The target was a short-chain dehydrogenase/reductase (SDR) from Actinomycetes.

Target sequence: MLFSPRPSLSWIKPVLDTEASDLADALALNVIAAAAAVRAVLPEMRRHRRGSLLFTTGGAAVEPHRDRAASAIAYAAESAYVRMLHDALADQGVHAAQVTVVGPLGPGARHEPDAVAQQLWRLHTERDQSLVVLR

Starting nanobody, numbered sequentially along the chain: QVQLVESGGGLVQSGDSLRLSCTASGRIIDTNDLGWYRQAPGKRRELVADINFAGETAYADSVKGRFTISRDNTKDTVYLQMNSLKPEDTAVYYCNAFVDDSNDHYWGKGTQVTVSS

Folding the sequences together gives this model.
């Protein structure tokens, strides 16, 4: 499973202008939907003792910006969830891991899509880390 | 909604300097990663330099030590200072804004830089 939801541009605003509904929506997108997706796919993975749960986050996961409060808070909660999944599933053949991409992603950009895909594939096959930060 | 307008391109001689400017409309400059890309004829567009919201920079190896990216969030402007220009720097230079969370890129129309030998 690869979980990589798209945040709303409406969440890019000063922290003092961030409302409870923004936080609720960001948590719904990054935490509640992630948990729902995990619940849907995990029983089959556990039965076969094989699977990967891979999550992507943007740079606000490691470098909170004053104007990215909703994303930064949701990513912090998601990161805690992924770390707990990683630990709980380590002896069951299921690997949970997070890739945080800091900076531009795209053809010709700082992070080439193929390079990010290769890191996701490495986490899927080598299963040695719960968090990779690409700078 | 979001518009990026480049300026400062032109025809110069090898060894000259140019300063490119890019002005954004909207609240994009101070909250996003900003960058300069270039595309030479027959080549794909490539990163020249970028700068994140915290002021951290990265440069393509071919321009390190010659080019400097900077941002002025009070003017919604990003700059590329290009020193010691070479004919191989000839390209259309594009301003880019990147929204990290949504992986959205916004592009200007480009400005031509031509370096004669």
């Amino acid at each position: 499973m690869l979980f990589s939801p798209r945040p709303s541009l409406s969440w890019i605003k000063p922290v003092l202008d961030t409302e409870a509904s923004d936080l609720a929506d960001a948590l719904a997108l990054n935490v509640i939907a992630a948990a729902a997706a995990v619940r849907a796919v995990l029983p089959e993975m556990r039965r076969h003792r094989r699977g990967s749960l891979l999550f992507t986050t943007g740079g606000a996961a490691v470098e909170p910006h004053r104007d990215r409060a909703a994303s930064a808070i949701a990513y912090a909660a998601e990161s805690a969830y992924v770390r707990m999944l990683h630990d709980a599933l380590a002896d069951q053949g299921v690997h949970a891991a997070q890739v945080t991409v800091v900076g531009p992603l795209g053809p010709g950009a700082r992070h080439e899509p193929d390079a990010v895909a290769q890191q996701l594939w490495r986490l899927h096959t080598e299963r040695d880390q719960s968090l990779v930060v690409l700078r | 909604q979001v518009q990026l307008v480049e300026s400062g391109g032109g025809l110069v001689q090898s060894g000259d300097s140019l300063r490119l400017s890019c002005t954004a409309s909207g609240r994009i400059i101070d909250t996003n990663d900003l960058g300069w890309y270039r595309q030479a004829p027959g080549k794909r567009r490539e990163l020249v330099a970028d700068i994140n919201f915290a002021g951290e920079t990265a440069y393509a190896d071919s321009v390190k030590g010659r080019f400097t990216i900077s941002r002025d969030n009070t003017k919604d402007t990003v700059y590329l200072q290009m020193n010691s220009l070479k004919p191989e720097d000839t390209a259309v230079y594009y301003c880019n804004a990147f929204v990290d969370d949504s992986n959205d890129h916004y592009w200007g129309k480009g400005t031509q830089v031509t370096v004669s030998s």

All structures and binding outcomes described here were predicted by computation, not measured.

The first variant combined F53Y in the binder's CDR2 with F98L in CDR3, and ranked far lower than the starting design. F53 had rested against target H65, and F98 against target G103, P104 and L105. Leucine may have covered that loop less well than an aromatic ring, but the variant could not be placed reliably, and neither mutation could be blamed alone.

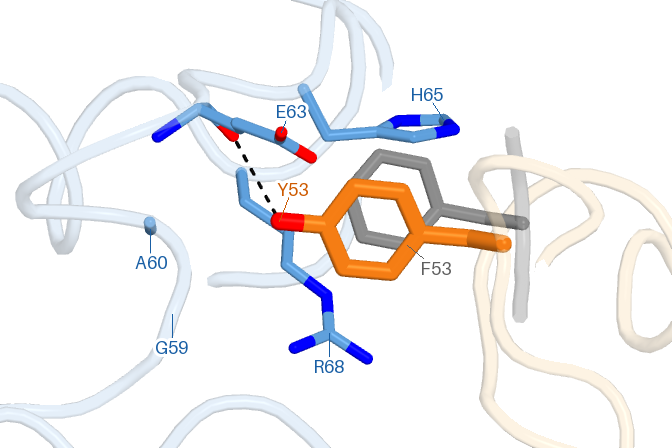
F53Y near target E63, H65 and R68, with the old side chain in gray, the new one in orange and target residues in blue. Here and below, any dashes link polar atoms that lie close in one sampled model; some don't hold up in repeat predictions, and the text doesn't count them.

D33M in CDR1 and D50Q in CDR2 also ranked far lower than the start. D33 had touched target P104, while D50 had formed a salt bridge with target R110. No dependable binding geometry emerged, although removing negative charge near that arginine was a plausible cost.

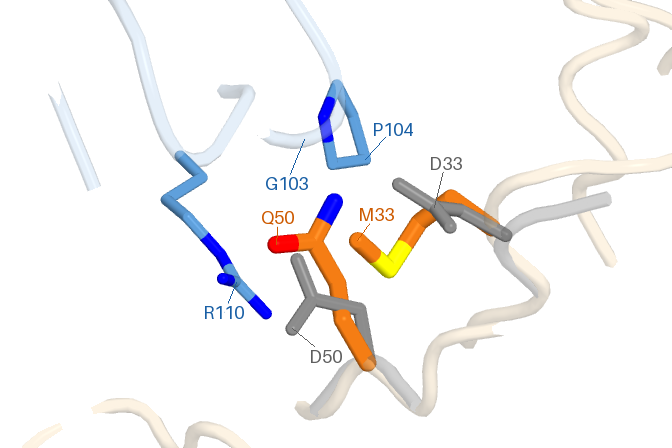
D50Q and D33M, laid onto the earlier design's pose, beside target G103, P104 and R110.

With F98W and D104S, both in CDR3, the design ranked lower than the start. Tryptophan enlarged the ring facing target G103, P104 and L105, and serine removed the charge that had paired with target R6. Where the new side chains lay remained uncertain.

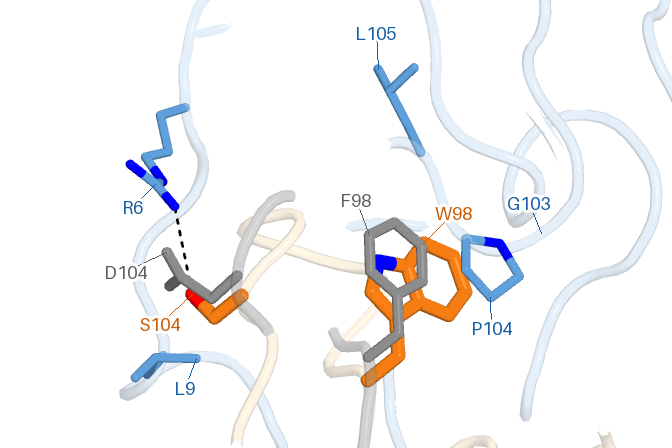
F98W and D104S with target R6, G103, P104 and L105.

Pairing F98W with another CDR3 mutation, D101E, gave a variant that ranked far higher and became the running best. W98 lay against target G103 and P104, though no longer L105. E101 preserved the aspartate's contact with target P7, salt bridge to R68 and hydrogen bond to S71, and added packing against S71 and Y75. Its extra methylene probably let it fill the site while keeping its charge. Binder D100 and N103 also gained hydrogen bonds to the target backbone at A60 and L105, respectively. Neither mutation was tested alone, but tryptophan was evidently acceptable here, which cast suspicion on D104S in the preceding variant.

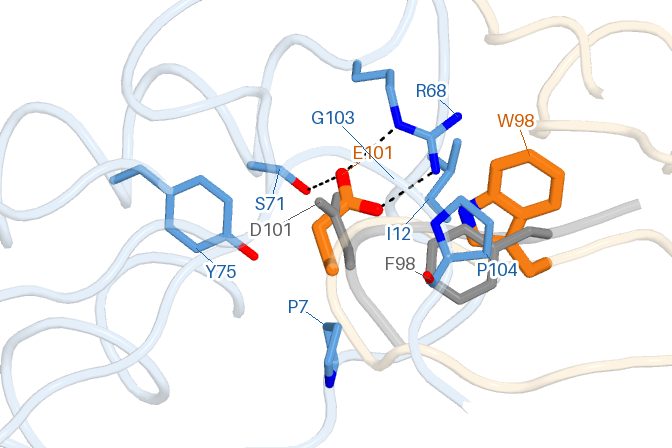
D101E and F98W among target P7, R68, S71, Y75, G103 and P104.

On this new background, F53Y in CDR2 with D100L in CDR3 ranked far lower. Y53 stayed against target H65, lost contact with R68 and added a hydrogen bond to the A60 backbone. D100 had nestled against target G58 and hydrogen-bonded to the backbone of G59 and A60, whereas L100 made only a backbone hydrogen bond to target R6. Binder E101 also lost its hold on target S71. Glycine-rich segments often expose backbone amides that suit a carboxylate, so leucine was a likely liability, although F53Y could have contributed.

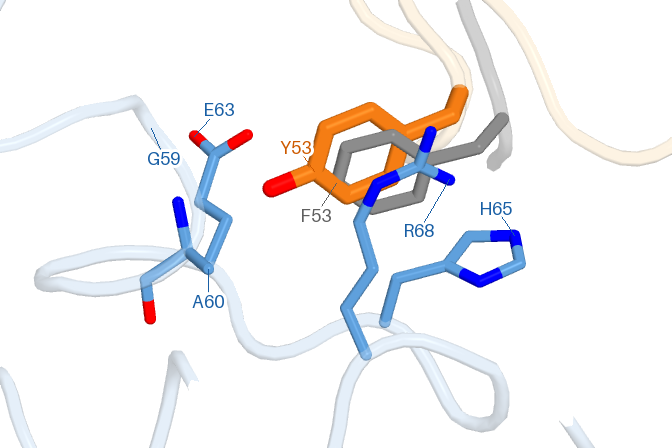
F53Y beside target A60, H65 and R68.

The CDR3 mutations V99I and D104N ranked lower than the running best. V99 had packed against target L9, but the larger isoleucine only grazed L9 and I12. Neutral N104 lost the salt bridge to target R6 and found no lasting partner. New salt bridges from CDR1 apparently did not make up for this, or for the hydrogen bonds lost to target A60 and S71.

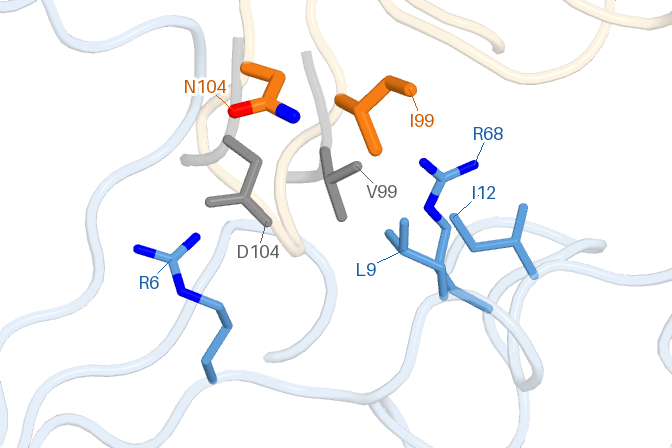
V99I and D104N with target R6, L9 and I12.

A variant carrying V99Y and D100T in CDR3 ranked far lower, and its placement was unreliable. Tyrosine may have been too bulky for the space beside target L9, and threonine may have been a poor substitute for the carboxylate at the target's G59 and A60 backbone.

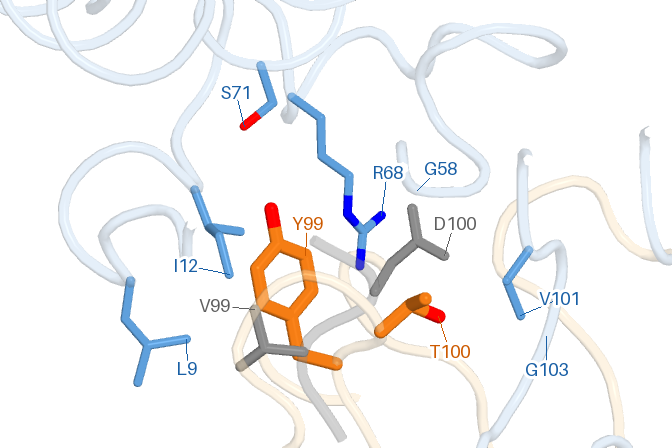
D100T and V99Y near target L9, I12 and G58.

When V99Y was combined instead with E101M in the same loop, the result again ranked far lower. Methionine offered length but no charge for target R68 and little prospect of a hydrogen bond to S71. With no trustworthy geometry, that cost could not be separated from the replacement of valine beside target L9.

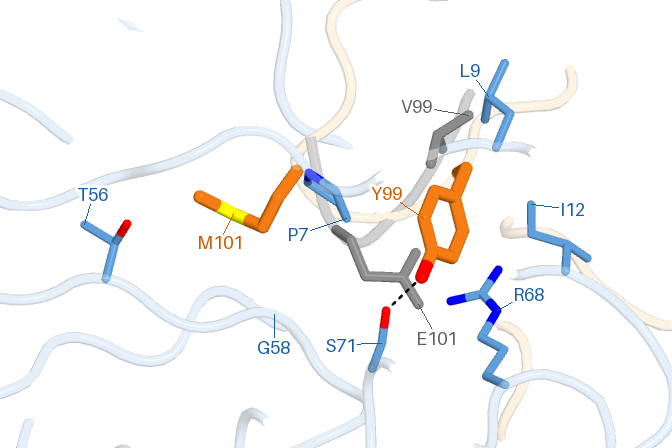
E101M and V99Y among target P7, L9, R68 and S71.

D100L and Y106N, both in CDR3, ranked lower than the running best. L100 merely brushed target G58 and Y75, without the aspartate's hydrogen bonds, and N106 lost the tyrosine's faint contact with target L9. The binder shifted, gaining a salt bridge from E56 to target R135 but losing the one from framework R44 to target E112. Both variants containing D100L had thus fallen behind, consistent with an anchoring role for aspartate.

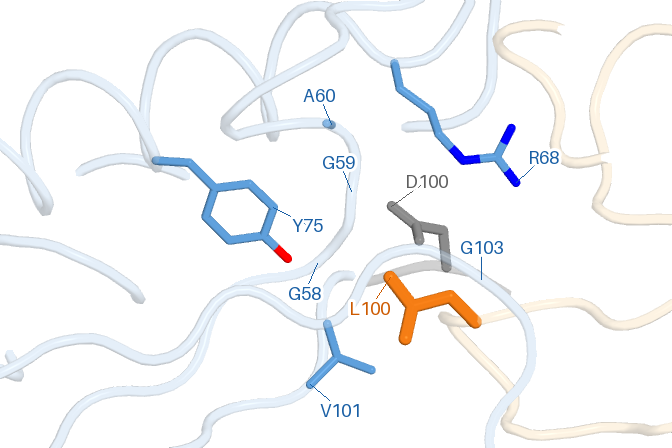
D100L beside target G58, G59, A60 and Y75.

Introducing T31G in CDR1 and W98M in CDR3 produced a far lower ranking. The backbone of T31 had hydrogen-bonded to target R68, and W98 had covered target G103 and P104. The new contacts could not be established. Glycine may have loosened CDR1, and flexible methionine lacked the flat face that an aromatic ring presents to proline.

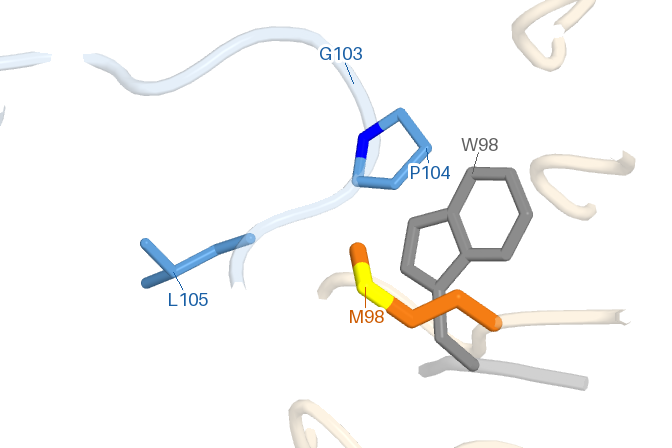
W98M with target G103, P104 and L105.

T31I in CDR1 with F53L in CDR2 ranked about level with the running best and was not carried forward. I31 lost the backbone hydrogen bond to target R68. L53 kept the contact with target H65 but not R68, against which binder E101 now packed. An aromatic ring at binder position 53 therefore seemed dispensable, unless the two mutations had offset each other.

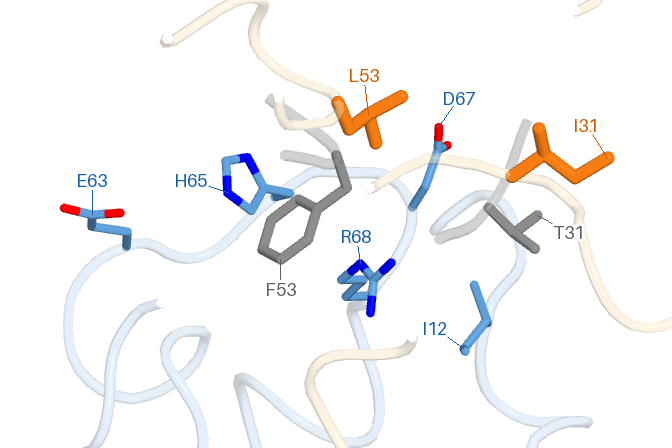
F53L and T31I near target H65, D67 and R68.

Joined with S102T in CDR3, T31I gave a variant that ranked far higher, and both mutations entered the running best. S102 had touched only target P7. T102 packed against target R6, P7 and L9, and its backbone hydrogen-bonded to R6, suggesting that the added methyl group improved the fit. I31 scarcely reached target R68, but CDR1 engaged differently: R27 bonded to the target L9 backbone, and I29 met target D67 and made a backbone hydrogen bond to R68. Some contacts disappeared, including binder V99 with target L9 and binder N32 with target R68. Threonine seemed the likelier source of the gain, though no variant isolated it.

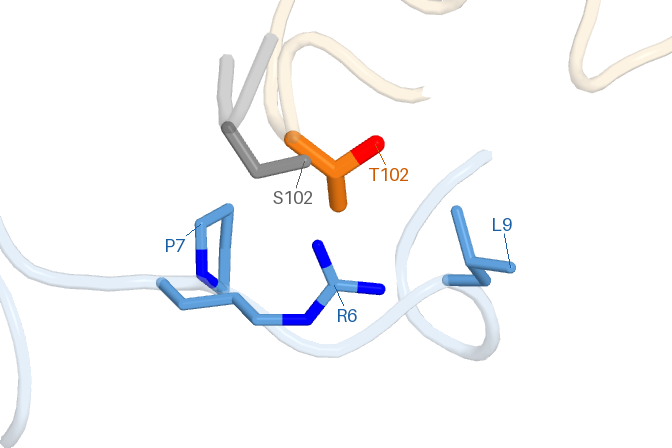
S102T beside target R6, P7 and L9.

The combination of I29W in CDR1 and N103I in CDR3 ranked far lower than this new running best, and yielded no reliable arrangement. Tryptophan may have crowded the site that I29 had occupied beside target D67 and R68. An isoleucine side chain, meanwhile, could not reproduce the hydrogen bond from N103 to the target L105 backbone.

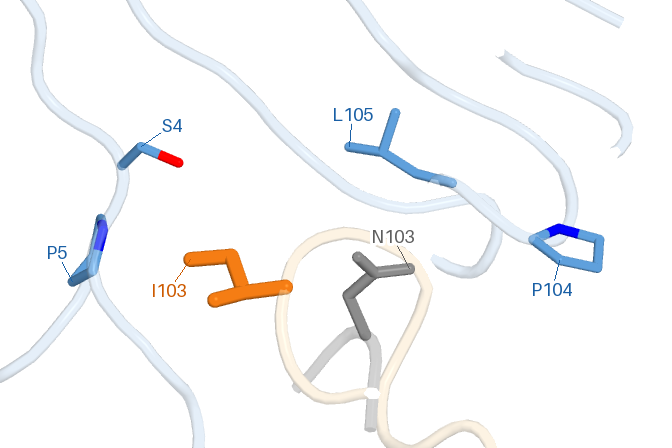
N103I with target S4, P5, P104 and L105.

With D33N in CDR1 and A58V in CDR2, the design ranked higher and became the running best. D33 had by then been packing against target P104 and forming a salt bridge with R110, whereas N33 only skimmed P104. A58 had hardly reached target R110, but V58 packed against it. Valine plausibly supplied useful nonpolar contact with the long arginine side chain; the contacts did not explain any benefit from D33N.

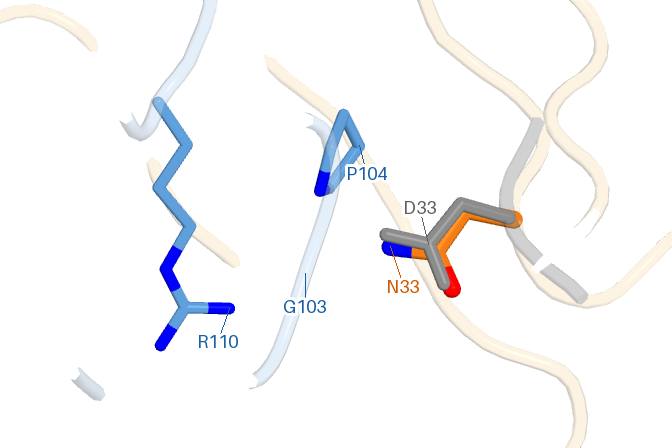
D33N near target G103, P104 and R110.

D30P in CDR1 together with D100H in CDR3 ranked far lower. P30 kept a backbone hydrogen bond to target R68 and added contact with I12. H100 retained the hydrogen bonds to target G59 and A60, packing against A60 and Y75 instead of G58. These local contacts did not account for the drop. Binder R27 and I29 lost their target contacts, however, so proline may have distorted CDR1, and histidine's bulk or lack of negative charge may also have mattered.

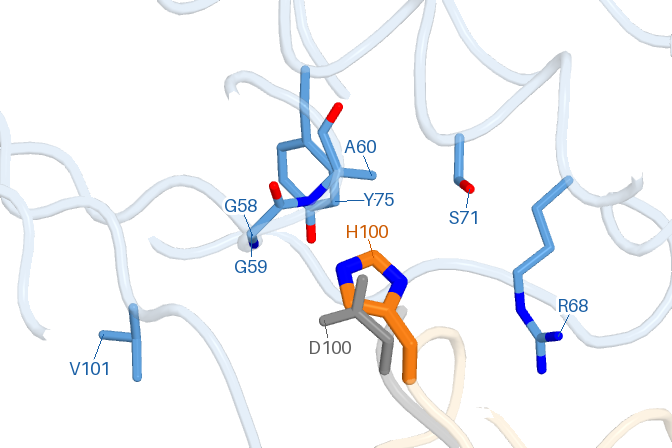
D100H among target G58, G59, A60 and Y75.

The best design overall carried T31I, D33N, A58V, F98W, D101E and S102T. It ranked far higher than the start, and its interface was predicted with confidence.

Final sequence: QVQLVESGGGLVQSGDSLRLSCTASGRIIDINNLGWYRQAPGKRRELVADINFAGETVYADSVKGRFTISRDNTKDTVYLQMNSLKPEDTAVYYCNAWVDETNDHYWGKGTQVTVSS

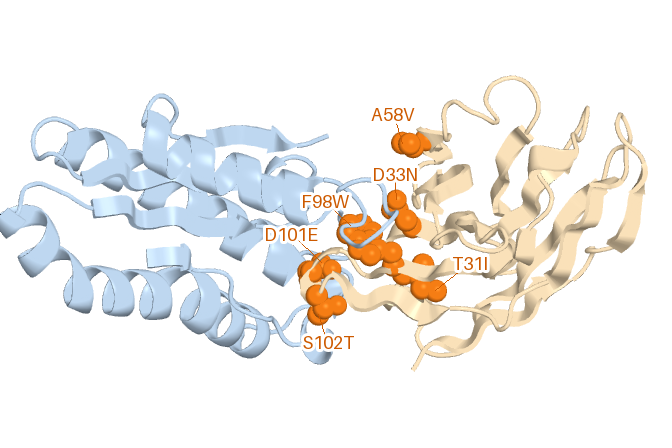
The whole final complex, with the target in pale blue, the binder in pale orange and side chains that differ from the start as orange spheres.

Against this target, the predictions favored an interface carried mainly by the binder's CDR3. It held an aromatic tryptophan at 98 against target G103 and P104, aspartate at 100 for the target G59 and A60 backbone, and glutamate at 101 for target R68 and S71. Threonine at 102 fitted against target R6 and L9, asparagine at 103 bonded to the target L105 backbone, and aspartate at 104 paired with target R6. Around this core, the backbone of binder I29 and D30 engaged target R68, nonpolar V58 and framework L47 packed against target R110, and framework R44 paired with target E112.

Because mutations came in pairs, the lessons on what to avoid remained inferences. The predictions disfavored variants that removed the acids at binder positions 100, 101 or 104, replaced the ring at 98, enlarged V99, made 103 nonpolar, put tyrosine at 53, or introduced tryptophan at 29, proline at 30 or glycine at 31.